A tryptophan, its broad ring offered from a strand, is the most distinctive residue of this site on a condensation domain-containing protein from Eubacteriales. The binder is a helical minibinder of 93 residues.

Target: MLKLWGKLIKHHKIIRDAVLDTALTDDSARTVRAALNDFALALDIARPIWLPKNEADLTRFIVTRFYPDQFMESVDFDWLEIEIIGDDRKKN

Starting binder: GLAREILRLSRELAAEYGTDPAARPSDPRFKEVLNIINSNASDEIIAVLRRAVDSDDPLFAFQAAYFLRQVAANREDFELAEYARRALEEYSQ

Structure prediction before any mutation:
Amino acid sequence: MLKLWGKLIKHHKIIRDAVLDTALTDDSARTVRAALNDFALALDIARPIWLPKNEADLTRFIVTRFYPDQFMESVDFDWLEIEIIGDDRKKN
Amino acid sequence: GLAREILRLSRELAAEYGTDPAARPSDPRFKEVLNIINSNASDEIIAVLRRAVDSDDPLFAFQAAYFLRQVAANREDFELAEYARRALEEYSQ
């Protein structure tokens, strides 16, 4: 199981957030990418476009960010941030 | 200042949660530290967090390492991120 924390940031503050538990497939980046629909529902936002930088950032920082230009509709936040806070194969 | 506040809140969070990540997101102290870090990723904050990671209190060190990884992500500092990752692995159960 992978525990994910999704945060909407506006003016450097967390304005809305959700924690989801999800089944880890083979790759944490693919698991997070697959969870974007669930975060969209939980946070009441559009699903962002996934970019290669999103995968790279998860590898380097365990957190990845989606900026307004990754959404097909205008958004009222500065970024969506998804962080891996629990991994049954690794403890963080 | 802000650095002292981060350390004080980090000690409180470490004492309450240890290395368990599951309950921290709902804690306003945890969100407050992240809000400070999101608006202030100064060299002073990095220095005090590094010092806390090197402390002899492993739960405080773990909490400080977590916040240092967030600073690293904000600054896109890969060396700092690796330092924080190693500390988190060392202090986690």

The structures are modelled, so every effect on binding is a prediction. Each step edits the best design so far, called the reference. Residues belong to the binder unless marked as the target's.

## Step 1: S39->T/Y66->A

S39 rests against target H12, while Y66 packs on and hydrogen-bonds to target E83. The variant is predicted to lose much of its affinity. No reliable pose emerges. Losing the tyrosine's ring and hydroxyl is a plausible cause, though threonine may contribute.

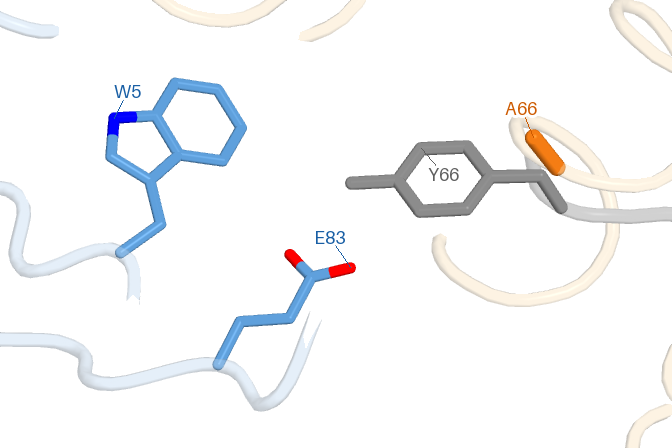
Y66->A near target W5 and E83, with the old side chain gray, the new one orange and target residues blue. These views use one predicted model apiece and draw its polar contacts as dashes; only those that persist from model to model count as bonds in the text.

## Step 2: F62->L/N74->W/E76->M/S92->F

N74 hydrogen-bonds to target R65 and E76 pairs with target K53; S92 grazes target K91, and F62 has no stable contact. Relative to the reference, these edits seem to disfavor the modelled complex. Its pose is uncertain, perhaps because two polar partners become hydrophobic.

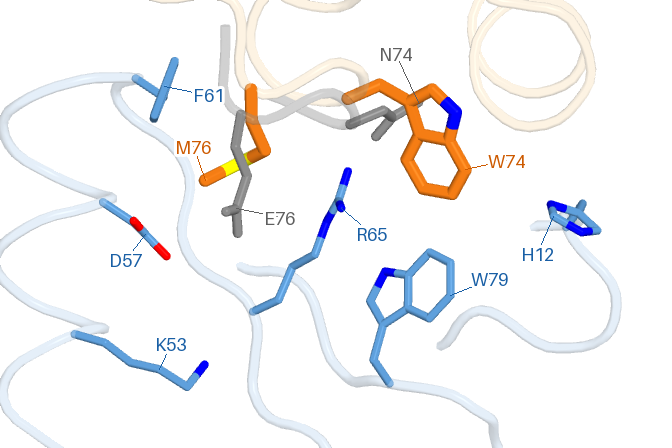
N74->W and E76->M, with target K53, F61 and R65.

## Step 3: F30->W/Y66->K

F30 packs on target W5, and Y66 on target E83. Predicted binding goes down, without a dependable pose. Lysine could complement the glutamate, but may be a poor substitute for a ring; the bulkier tryptophan is also a suspect.

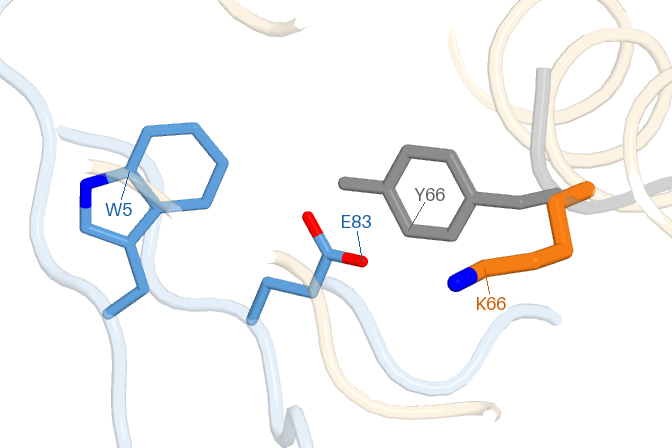
Y66->K, with target W5 and E83.

## Step 4: A73->F

A73, on helix 5, touches only target F61. The binder is predicted to be tighter and becomes the reference. Phenylalanine reaches target D57, F61, V63, T64 and R65, apparently filling space that a methyl group leaves empty. R69 gains a hydrogen bond to the backbone of target F61, while P21 leaves target I85.

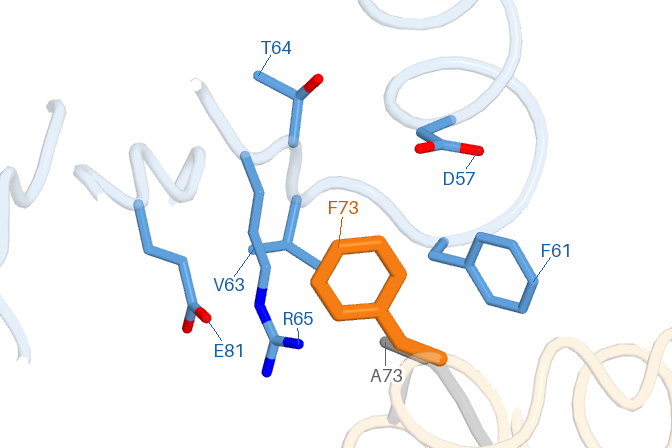
A73->F among target D57, F61, V63, T64 and R65.

## Step 5: P25->A/K31->T/F73->A/N74->T

P25 touches target W5, V19 and I85; K31 packs on target W5 and I14 and pairs with target D17. F73 fills its pocket, and N74 bonds to target R65. The variant is expected to lose affinity sharply. It has no convincing pose. The starting design docks with A73, so the other edits probably add to the damage.

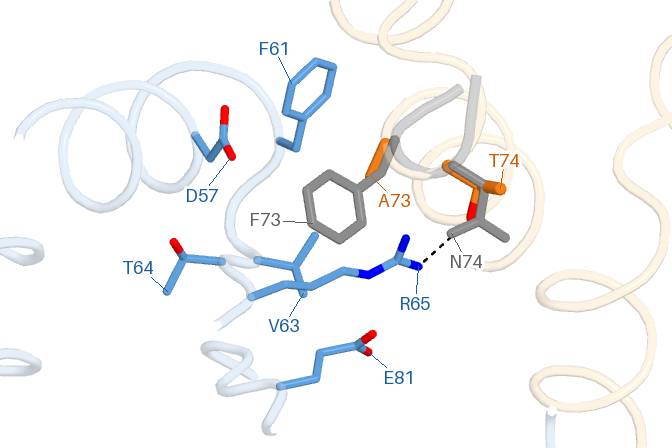
F73->A and N74->T, with target F61, V63 and R65.

## Step 6: A22->E/Q70->R

A22 packs on target K3, and Q70 hydrogen-bonds to target E81. The edits seem to leave predicted complex formation about unchanged, and the reference stays. E22 keeps its contact. R70 forms salt bridges with target E81 and E83 but sits near the positive target K7 and R65, while R69 loses its salt bridge and backbone bond. Gains and costs may cancel.

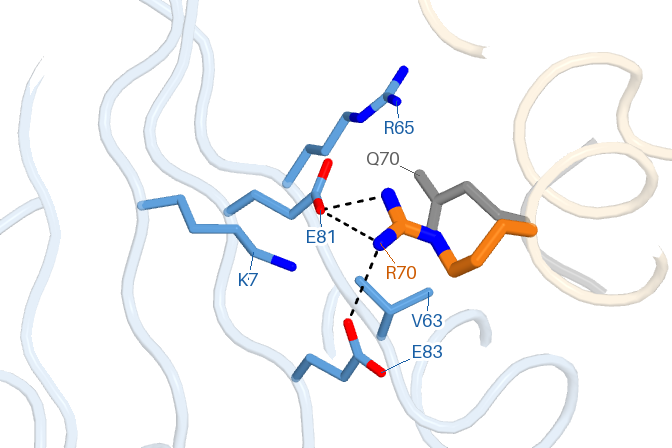
Q70->R among target K7, R65, E81 and E83.

## Step 7: F73->M

F73 lies between target D57, F61 and the strand carrying V63 to R65. Computed binding falls. Methionine keeps most of these neighbors but misses target D57, and E76 parts from target K53. A flexible chain probably fills this space less well than a flat ring.

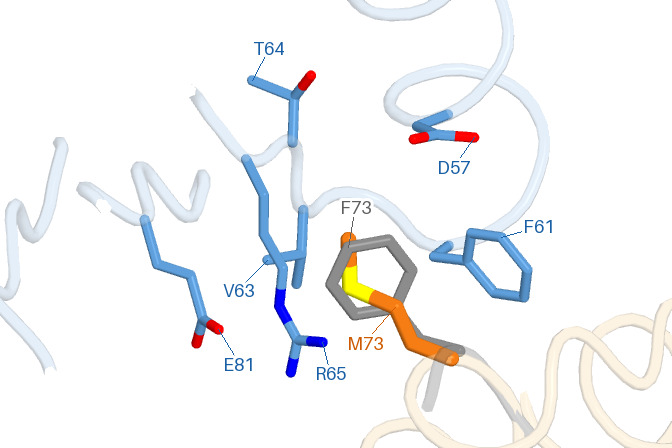
F73->M, with target D57, F61, V63 and R65.

## Step 8: K31->M/R69->E

K31 pairs with target D17. R69 pairs with target E83, packs on target I62 and bonds to the backbone of target F61. The binder is predicted to be far looser, and no pose can be trusted. Both salt bridges are forfeited, and glutamate would face an acid, a likely source of repulsion.

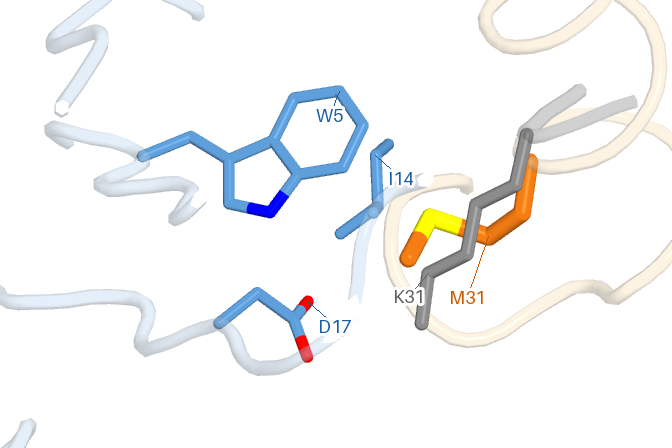
K31->M, with target W5, I14 and D17.

## Step 9: K31->E

K31 lays its hydrocarbon stem on target W5 and I14 and its charge beside target D17. The variant is predicted to lose affinity. E31 only brushes target H12, K13 and I14, and neighbors shift, with L34 leaving target W5. This single edit suggests that the position needs lysine's charge, its reach, or both.

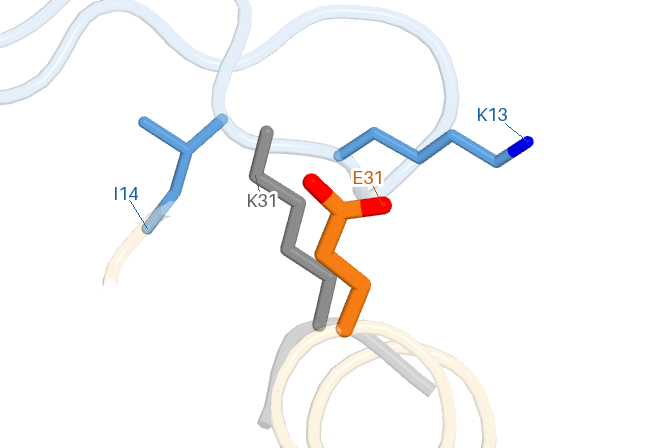
K31->E near target K13 and I14, with the old binder laid onto the new pose.

## Step 10: F78->P

F78, on helix 6, packs on target R60 and F61. Complex formation appears unaffected in the model, and the reference stands. Proline makes no lasting contact, and the bridge from E76 to target K53 disappears. Both that bridge and the ring therefore look dispensable.

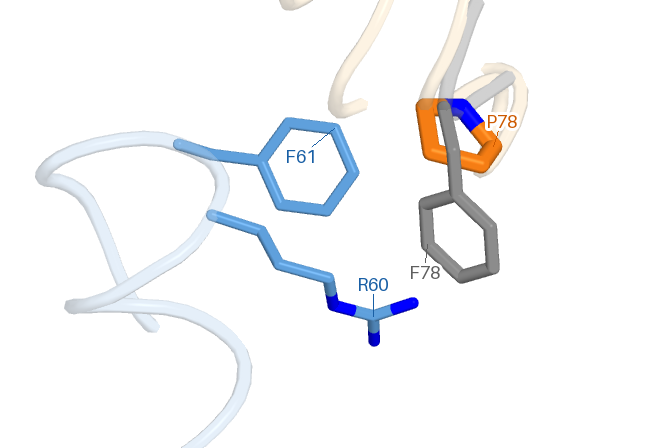
F78->P, with target R60 and F61.

## Step 11: P25->M/N38->Q/S39->Y/N74->W

P25 sits on target W5, V19 and I85, N38 and S39 flank target H12, and N74 bonds to target R65. Predicted binding drops steeply, leaving no credible pose. Every replacement is larger, so crowding is plausible, but no single edit can be blamed.

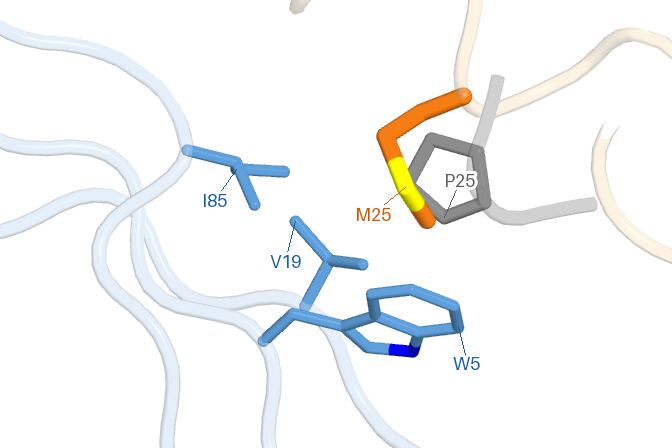
P25->M, with target W5, V19 and I85.

## Step 12: R69->Q/D77->Q

R69 links target F61, I62 and E83, whereas D77 hardly reaches target F61. The binder is expected to be much looser. Q69 retains the backbone bond and packing but loses the salt bridge, Q70 switches from target E81 to E83, and Q77 has no stable partner. The missing positive charge is the likeliest cause, consistent with step 8, though neither step isolates it.

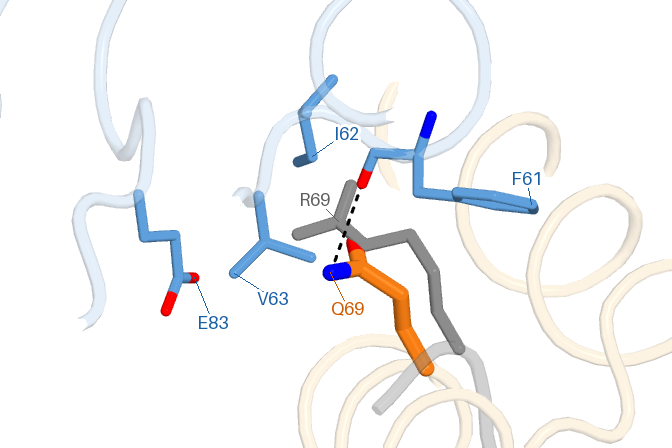
R69->Q, with target F61, I62 and E83.

## Step 13: F30->H/S39->A

F30 packs on target W5, and S39 on target H12. The variant is predicted to gain affinity and becomes the reference. H30 and A39 keep the same partners, so the contacts do not explain the gain. Alanine may help by stabilizing helix 3.

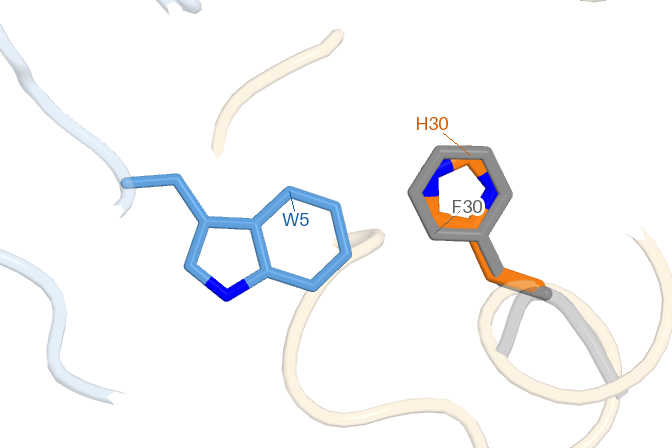
F30->H beside target W5.

## Step 14: P25->V/R85->I

P25 touches target W5, V19 and I85; binder R85 has no regular partner. The pair seems to favor the modelled complex and is carried forward. V25 keeps only target W5, while the binder's new I85 packs on target F61 and I62. Covering that hydrophobic patch may help, although valine could also steady helix 2.

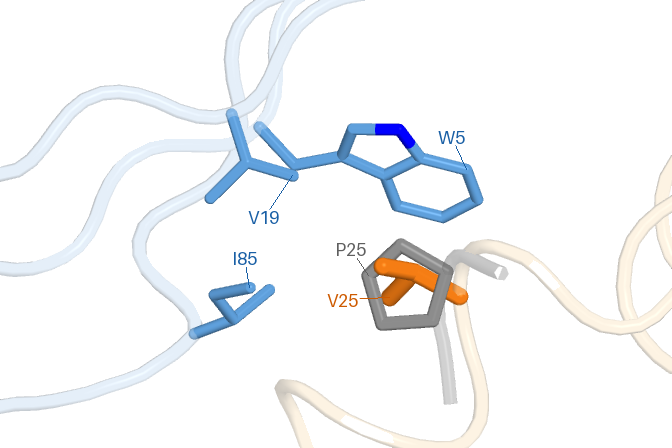
P25->V, with target W5, V19 and I85.

## Step 15: P21->I/V48->A/Q70->Y/F78->P

P21 has its contact with target I85 in this model, Q70 bonds to target E81, F78 packs on target R60 and F61, and V48 makes no steady contact. Predicted binding rises, and all four edits enter the reference.

Y70 packs on target E81 and hydrogen-bonds to both it and target R65, which also gains a bond from N38. I21 stays on target I85, P78 touches target F61, and A48 remains out of contact. E76 loses its salt bridge. A neutral hydroxyl suits mixed charges, making tyrosine an attractive but unproven explanation.

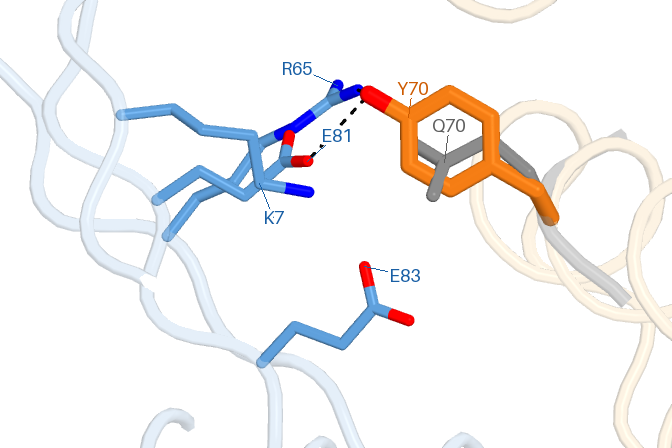
Q70->Y among target K7, R65, E81 and E83.

## Step 16: F73->Y/N74->Y

F73 occupies the pocket beside target F61, and N74 bonds to target R65. The binder is computed to be looser. Y73 keeps the packing and adds hydrogen bonds to target D57 and the backbone of target R65. However, Y74 scarcely touches that arginine, and Y70 loses its bond to it. Disturbing this network may outweigh the new bonds.

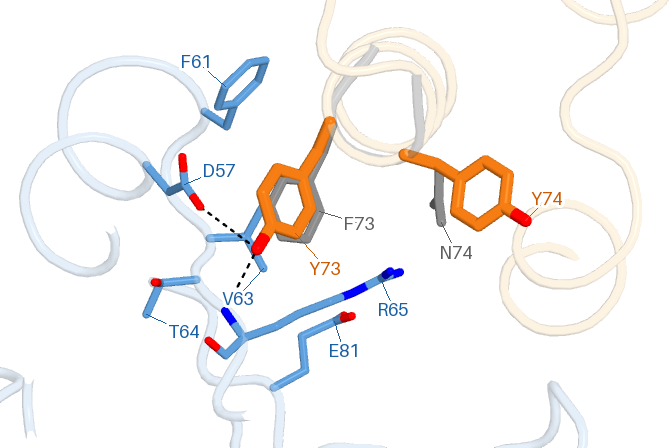
F73->Y and N74->Y, with target D57, F61 and R65.

## Step 17: A39->S/Y70->H/F73->A/I85->R

A39 touches target H12, Y70 bridges target R65 and E81, F73 fills its pocket, and binder I85 packs on target I62. The variant is predicted to lose affinity. S39 keeps its contact, H70 bonds to target E83 instead, A73 reaches only target F61, and R85 disengages. R69 loses its salt bridge and backbone bond. Step 4 suggests that removing the phenylalanine accounts for part of the decline.

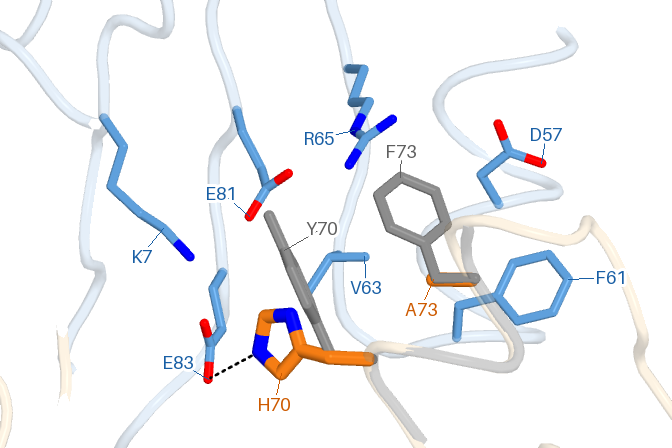
F73->A and Y70->H, with target F61, R65, E81 and E83.

## What the target asks of a binder

The best design is that of step 15, which also carries the edits of steps 4, 13 and 14. Its interface is confidently modelled, and it is predicted to bind far better than the start.

Final binder: GLAREILRLSRELAAEYGTDIAARVSDPRHKEVLNIINANASDEIIAALRRAVDSDDPLFAFQAAYFLRYVAFNREDPELAEYAIRALEEYSQ

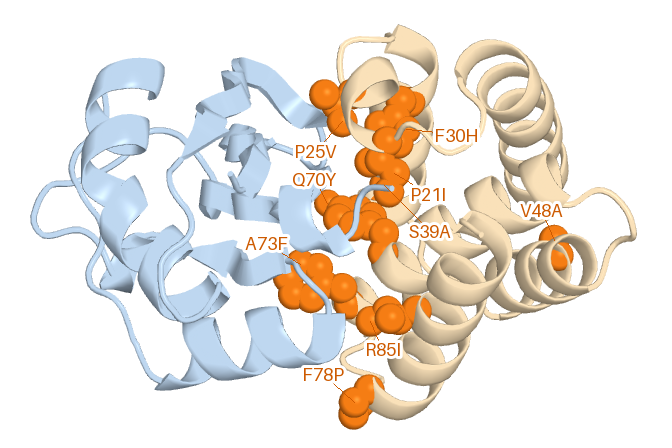
The final complex, with the target pale blue, the binder pale orange and side chains that differ from the start as orange spheres.

The predictions favor hydrophobic cover around target F61 and I62. Phenylalanine at binder position 73 has the clearest support, and isoleucine at 85 extends the patch, while position 78 needs no aromatic ring. Around target W5, the favored design uses V25, H30, L34 and the stem of K31, with a small residue at 39 beside target H12.

They also favor positive side chains at 31 and 69, facing target D17 and E83, tyrosine at 66 against target E83, and neutral hydrogen-bonding groups at 38, 70 and 74 around target R65.

They argue against an acid at 31 and against alanine or methionine at 73. With less certainty, because those edits come in groups, they discourage removing the charge at 69, replacing Y66, or putting a bulky ring at 39 or 74.